# Designing a minibinder against a GyrI-like protein from Nocardia

The binder covers a mixed surface on its target, a GyrI-like domain-containing protein from Nocardia. A helical stretch presents hydrophobic side chains beside serines and acidic residues, and the neighbouring strands and loops add tryptophans, prolines and more negative charge.

Target sequence: MSEPDVVIKSVPAVRVAESSSWAVGFESQAISPVIGPLFSELSDRLEKAGIAIAGPALAWYDRRDDGTVGVHACVPVAVEPAAAPDFSIVELPPLAQVASTVYRGNVNGIGAAWQALTRWVADNGFSTGAPCREVTLEWTPDPNGWVTELQQPLVPK

The starting design is a 79-residue minibinder that meets this surface mainly through helix 1.

Starting sequence: NSSLSSSDQLFEIRFLYYLRYFFAQNPGAEDEEERQAYVDEMAAFLRKEGLDERKIDFLEKNGAKMSQEELVKFFAELR

In silico complex, binder last:
Amino acid sequence: MSEPDVVIKSVPAVRVAESSSWAVGFESQAISPVIGPLFSELSDRLEKAGIAIAGPALAWYDRRDDGTVGVHACVPVAVEPAAAPDFSIVELPPLAQVASTVYRGNVNGIGAAWQALTRWVADNGFSTGAPCREVTLEWTPDPNGWVTELQQPLVPK
Amino acid sequence: NSSLSSSDQLFEIRFLYYLRYFFAQNPGAEDEEERQAYVDEMAAFLRKEGLDERKIDFLEKNGAKMSQEELVKFFAELR
């Protein structure tokens, strides 16, 4: 059993094309049927519009008051919002401090990786504030080769 | 891969998230009919993307009965 390698770092603002929906919970079986179609639709629209991607795909999630999870599929882009009026082009805010770890493996293990990161955050005396982010660093058709960065924004103690 | 064209990178994103859906749902399927439903959704995506029809037909006929390792190998060999 490996301990998570956690780095505390800042994350700059990033301009993204974004598509959003909601899921009943954070587990992979609840998230995947929501985020897959979002990325498929977003990718189709970016391709048809000829908009180049400017960085790795990412998702961010927010827990809502009713217990559901906001699900936000994002593809970094360099275009200005006015250049793509039919898209939601937004700037994700910079994050002064995130607890960052790299998870390697299939999506069915990502929940345990998030739990380990969350436990590390609490054990090190931090609170959490802004919504978490998942950044797809590498993928292959073999899900055991997937590499995902988990980013938990922090609030100083 | 950063050396891929923009169109190829967008396909890779779509394929990745369909694989995430498939591998998140398929192991939890209660019966062969439910497994077949997930296989059929993946096959429809692959047809839309224009991948090899012979491999897609094989997936439709056999995918609900294939092991996790067999499915991984199948998807790895699609391209």

All complexes here are computer models, and all binding outcomes are predicted from them rather than measured. Each mutant is made from, and compared with, the best binder so far, called the reference. Mutations always refer to the binder.

1. Problem: In helix 1, L10 rests against target S43, L46, E47 and I53, and L16 against target T136, W139 and W146. What does L10Y/L16H do? Solution: Computed binding goes up, and this mutant becomes the reference. Y10 keeps most of leucine's packing and hydrogen-bonds to the backbone of target I51, while its own backbone bonds to target S43. H16 stays on target T136 and W146. Tyrosine probably suits a hydrophobic patch edged by exposed backbone, though either mutation could supply the gain.

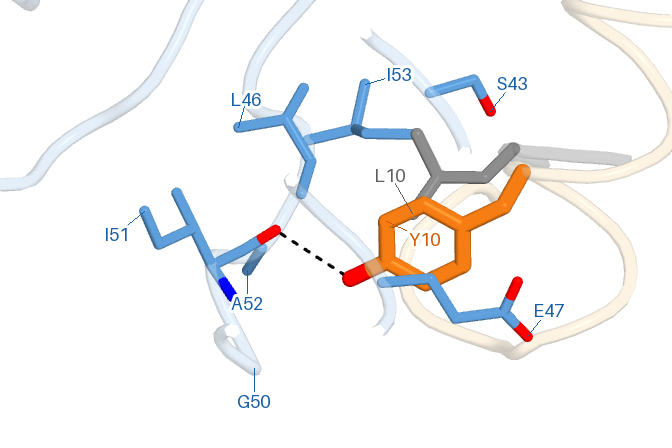
L10Y beside target S43, L46, E47, I51 and I53, with the old side chain gray, the new one orange and target residues blue. In every panel, a dashed line is a polar contact in that particular model; some don't hold up in repeat predictions, and the text doesn't count them.

2. Problem: Y10 now bonds to target S43 and I51. Y17, also in helix 1, lies on target I35 and F39 and hydrogen-bonds to target T136. How does Y10L/Y17R fare? Solution: Computed binding goes down sharply. The binder cannot be placed reliably, so there are no new contacts to inspect. Plausibly, arginine's charge fits poorly on the hydrophobic patch that the ring covers.

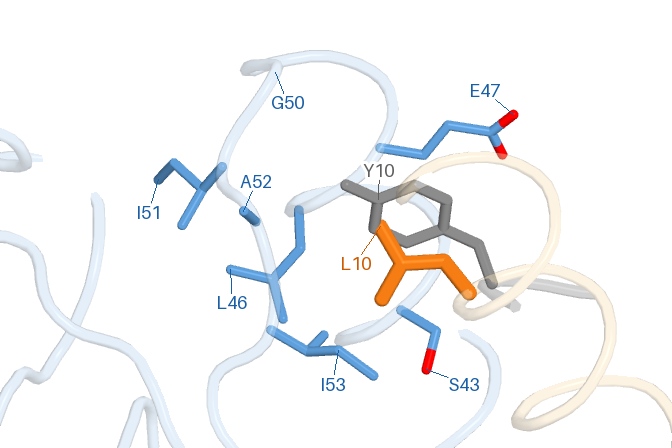
Y10L with target S43, L46, E47, I51 and I53.

3. Problem: R14 in helix 1 contacts target S40 and S43 and forms a salt bridge with target E47. V72 in helix 4 touches target P143. What follows from R14Y/V72L? Solution: Computed binding goes far down, and the modelled arrangement is too uncertain to read. Removing a positive charge beside an acidic helix is a likely cause, but the larger residue at binder position 72 may contribute.

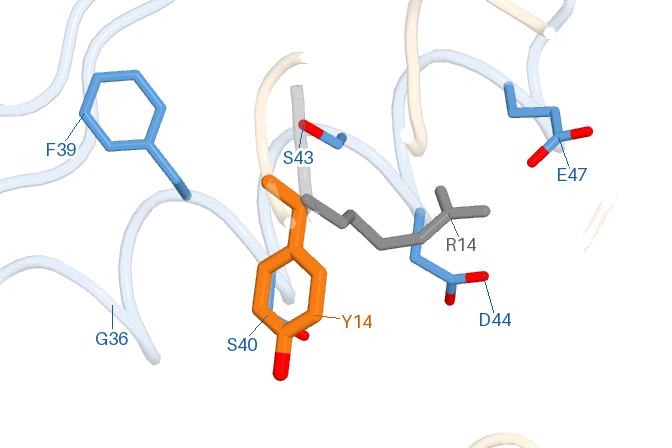
R14Y near target S40, S43, D44 and E47.

4. Problem: Along helix 1, E12 touches target W139, I13 sits among target F39, S43, I53, V75 and W139, and Y18 meets target S40. Which way does E12D/I13N/Y18F move the prediction? Solution: Computed binding goes down. D12 still reaches the tryptophan, but N13 only grazes its surroundings and F18 has no stable partner. A polar amide is probably a poor filler for the largely hydrophobic site around binder position 13.

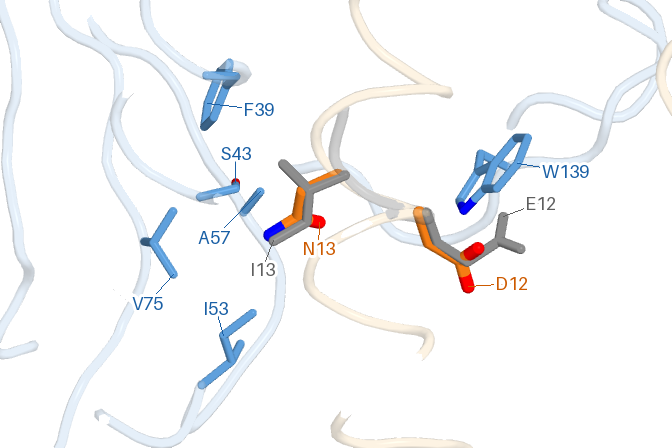
I13N and E12D with target F39, I53, V75 and W139.

5. Problem: Y10 bonds to the backbone of target I51, F23 in helix 1 touches target N106 and P143, and A76 in helix 4 touches target D142. What happens with Y10L/F23Y/A76E? Solution: The mutant's computed binding goes down. Y23 gains a hydrogen bond to the backbone of target P141, but L10 lacks tyrosine's bonds and E76 brings a negative charge near target D142. The lost bonds and the repulsion may both count.

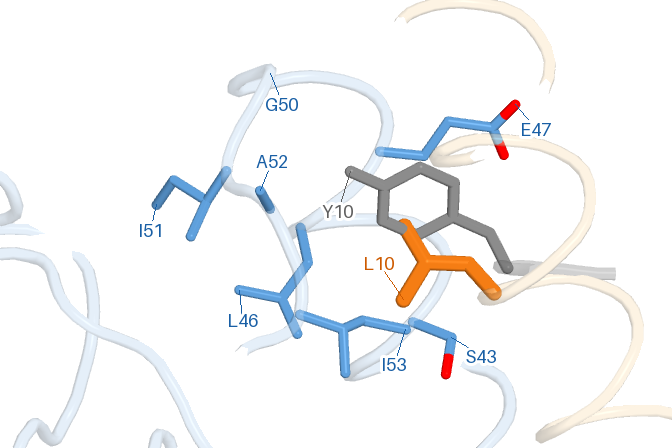
Y10L against target L46, E47, I51 and I53.

6. Problem: In helix 1, S6 has no lasting target contact, E12 lies on target W139, and A24 touches target S28. How does S6I/E12N/A24V compare? Solution: Computed binding goes up, and all three mutations pass into the new reference. I6 reaches target I51, N12 stays on the tryptophan, and V24 spans target S28, Q29, S32 and V107. Larger hydrophobic side chains seem to extend packing toward both ends of the helix, although no single mutation is isolated.

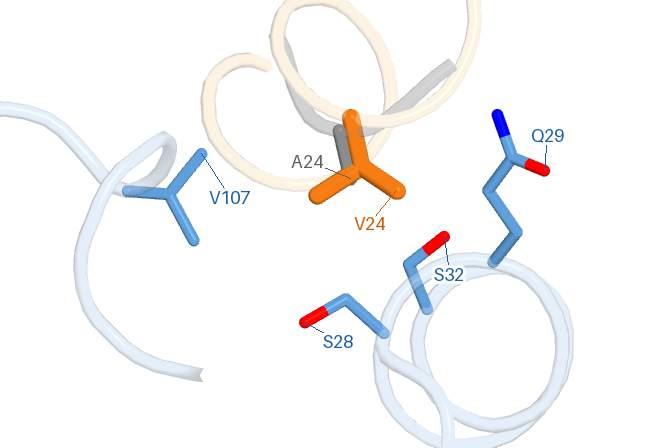
A24V among target S28, Q29, S32 and V107.

7. Problem: Late in helix 1, Q25 hydrogen-bonds to target S32 and the backbone of target Q29, a residue that binder G28 brushes. A76 touches target D142. What comes of Q25F/G28A/A76S? Solution: Computed binding holds about level, so the reference stays. F25 lies on target Q29 and P33, A28 has no steady contact, and S76 meets target P141. New packing may offset the lost hydrogen bonds.

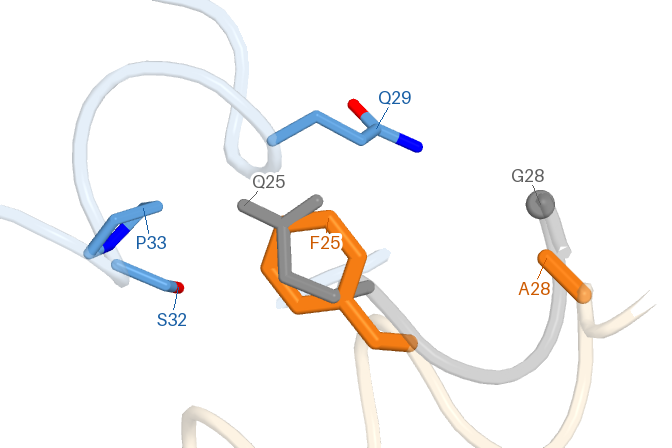
Q25F and G28A beside target Q29, S32 and P33.

8. Problem: R14 forms salt bridges with target D44 and E47. R20, also in helix 1, pairs with target E134 and touches target V107, while Q25 bonds to target Q29 and S32. What does R14V/R20I/Q25N do? Solution: Computed binding goes down steeply. V14 retains only target S40, I20 rests on target V107 and W146, and N25 scarcely reaches its neighbours. Losing the salt bridges and hydrogen bonds together probably explains the drop.

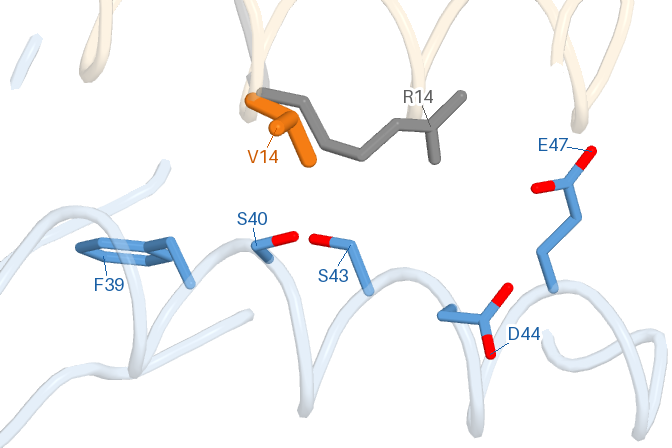
R14V facing target S40, S43, D44 and E47.

9. Problem: Y17 covers target I35 and F39, F23 meets target N106 and P143, and V24 contacts target S28, Q29, S32 and V107. Where does Y17R/F23N/V24S lead? Solution: Computed binding goes down by a wide margin, with no dependable model of the complex. Polar replacements likely strip away hydrophobic packing. Both mutants carrying Y17R so far behave this way, which casts suspicion on it without isolating it.

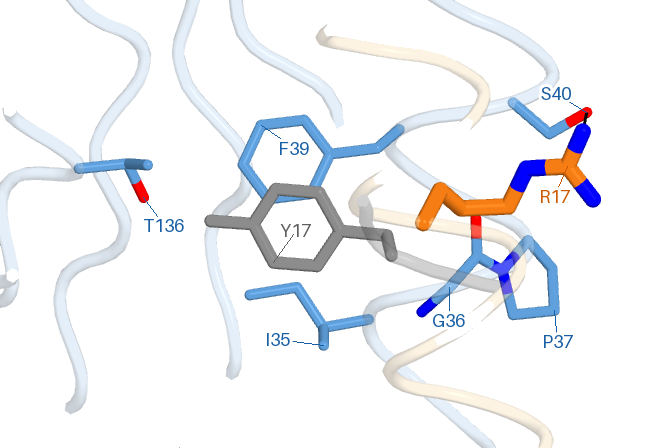
Y17R near target I35, G36, F39 and T136.

10. Problem: I6 touches target I51, R20 pairs with target E134, and A76 lies against target D142. What is the effect of I6S/R20Q/A76H? Solution: Here computed binding goes down. S6 loses its hold, Q20 contacts target V107 and W146 without a salt bridge, and H76 meets target P141. Lost packing at binder position 6 may matter, but the three effects cannot be separated.

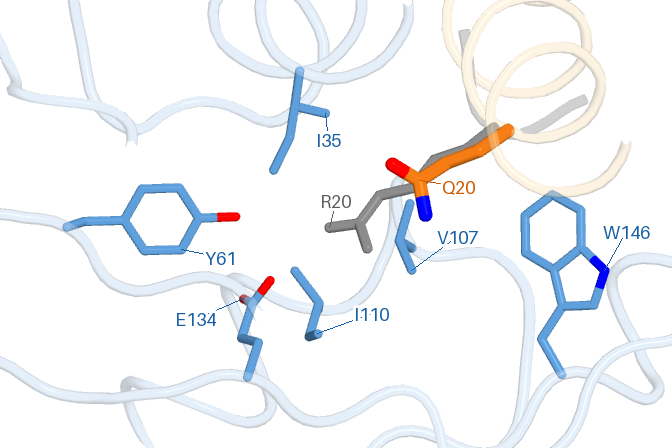
R20Q with target V107, E134 and W146.

11. Problem: In the middle of helix 1, F15 rests on target W139, Y17 on target I35 and F39, and L19 on target W146. How does F15Y/Y17F/L19A turn out? Solution: Computed binding goes down. F17 and A19 keep the same partners, whereas Y15 leaves its tryptophan and just skims target P141. Thinner coverage of the tryptophans is a reasonable explanation, though the hydroxyl of binder Y17 may also matter.

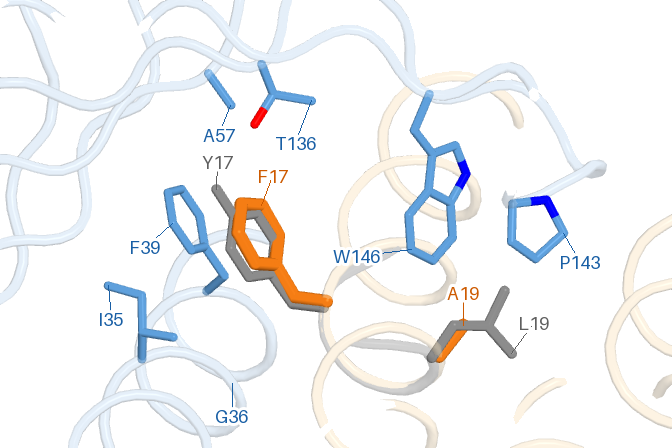
Y17F and L19A with target I35, F39, T136 and W146.

12. Problem: I6 contacts target I51, I13 contacts target F39 and A57, and K48 in helix 2 forms a salt bridge with target D44. What about I6V/I13M/K48L? Solution: With these mutations, computed binding goes down. V6 hardly reaches its partner, M13 shifts to target I53 and V75, and L48 makes no persistent contact. Altered packing and the missing charge pair could each be responsible.

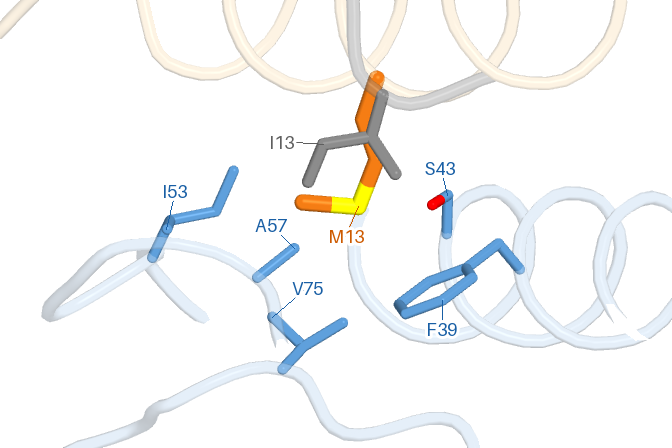
I13M among target F39, I53, A57 and V75.

13. Problem: Y10 bonds to the backbone of target I51, F23 touches target N106 and P143, and A76 touches target D142. What does Y10L/F23Y/A76D bring? Solution: Computed binding goes down a long way. L10 packs as before but lacks the hydrogen bond, Y23 adds target W146, and D76 sits near the like-charged target D142. As in mutant 5, a lost bond plus repulsion is a plausible reading.

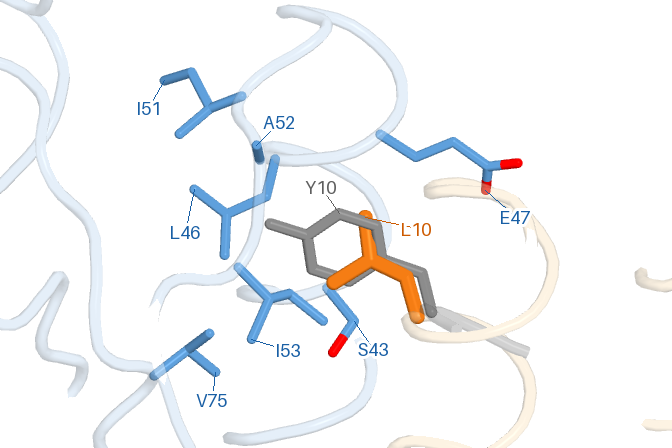
Y10L beside target S43, L46, E47, I51 and I53.

14. Problem: F23 lies on target N106 and P143, while L71 in helix 4 has no regular target contact. How does F23Y/L71K fare? Solution: Computed binding goes down markedly. Y23 keeps both partners and adds target W146, and K71 stays off the target, so the contacts do not explain the result. Lysine might disturb the binder's own packing.

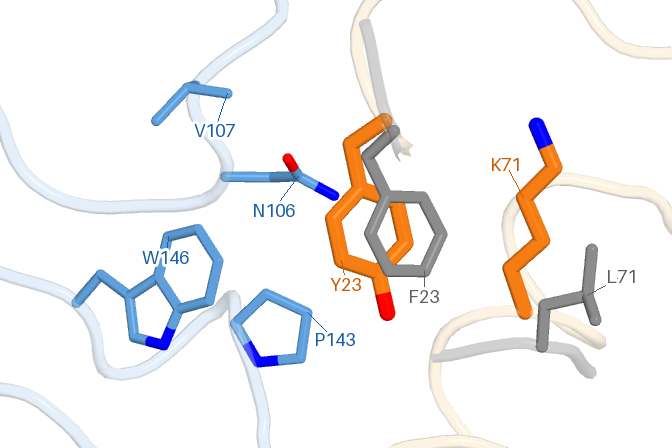
F23Y and L71K with target N106, P143 and W146.

15. Problem: R20 touches target V107 and pairs with target E134, while E77 in helix 4 has no stable target partner. What results from R20Q/E77A? Solution: Relative to the reference, computed binding goes down. Q20 trades the salt bridge for contact with target W146, and A77 remains off the interface. That trade may be costly here, or E77A may affect the binder itself.

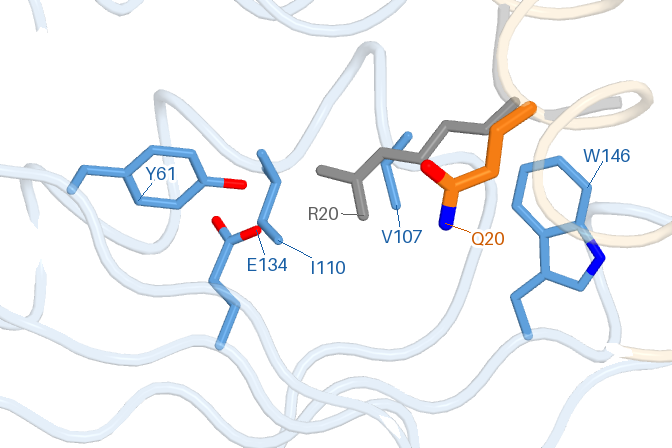
R20Q near target Y61, V107, E134 and W146.

16. Problem: Binder N12 and F15 both lean on target W139. What happens with N12I/F15I? Solution: Computed binding goes far down. I12 spreads over target W139, P141 and W146, while I15 moves to target W146. Farther away, binder Q25 loses its bond to target S32, and binder K48 its salt bridge. The branched side chains may reseat the helix, with the aromatic contact at binder position 15 poorly replaced.

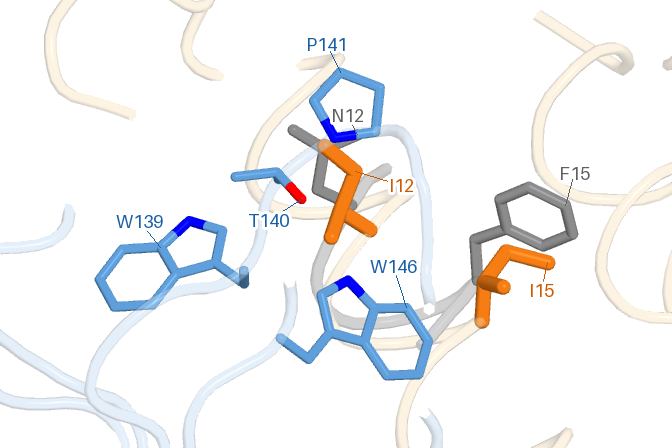
N12I and F15I beside target W139, P141 and W146.

17. Problem: R20 meets target V107 and E134, and F23 meets target N106 and P143. What does R20Q/F23Y do? Solution: Computed binding is essentially unchanged, and the reference is kept. The salt bridge disappears, while both new residues retain their packing and add target W146. The two may compensate for each other, or the earlier losses involving them may owe more to companion mutations such as L71K.

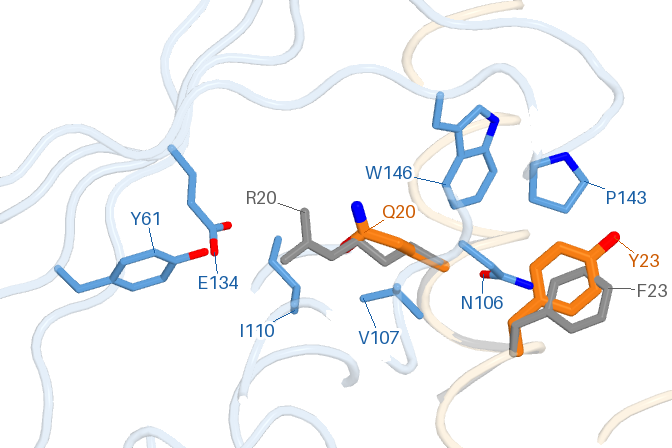
F23Y and R20Q with target N106, V107, E134, P143 and W146.

The best design is mutant 6, which carries S6I/L10Y/E12N/L16H/A24V relative to the start. Its computed binding is far above that of the starting design, and its interface is modelled with confidence.

Final sequence: NSSLSISDQYFNIRFHYYLRYFFVQNPGAEDEEERQAYVDEMAAFLRKEGLDERKIDFLEKNGAKMSQEELVKFFAELR

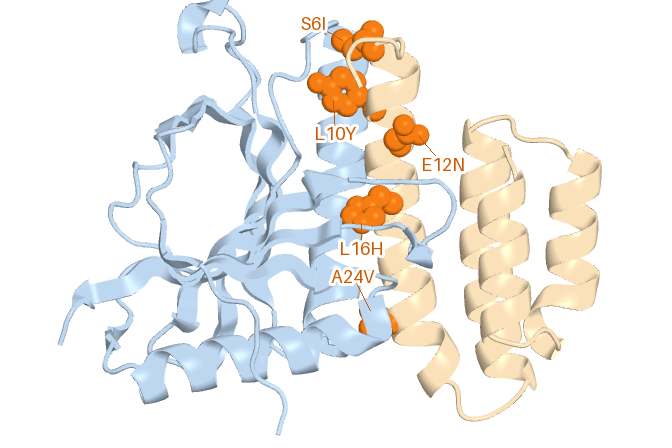
The whole final complex, with the target pale blue, the binder pale orange and side chains that differ from the start as orange spheres.

The predictions favor a binder whose first helix carries the interface, although every mutant combines mutations and individual preferences remain inferences. Early in that helix, they favor isoleucine at position 6 against target I51, tyrosine at 10 to pack and reach the same residue's backbone, and isoleucine at 13 beside target F39. In the middle, they favor an aromatic ring at 17 over target I35 and F39, with binder N12, F15, H16 and L19 covering target W139 and W146. Toward the far end, they favor an aromatic residue at 23 and valine at 24, while positions 20 and 25 accept alternatives in some combinations.

Positive charge at binder positions 14 and 48 appears to suit target D44 and E47. The predictions argue against asparagine at 13, arginine at 17, an acidic residue at 76 beside target D142, and lysine in place of binder L71, even though that position makes no steady contact with the target.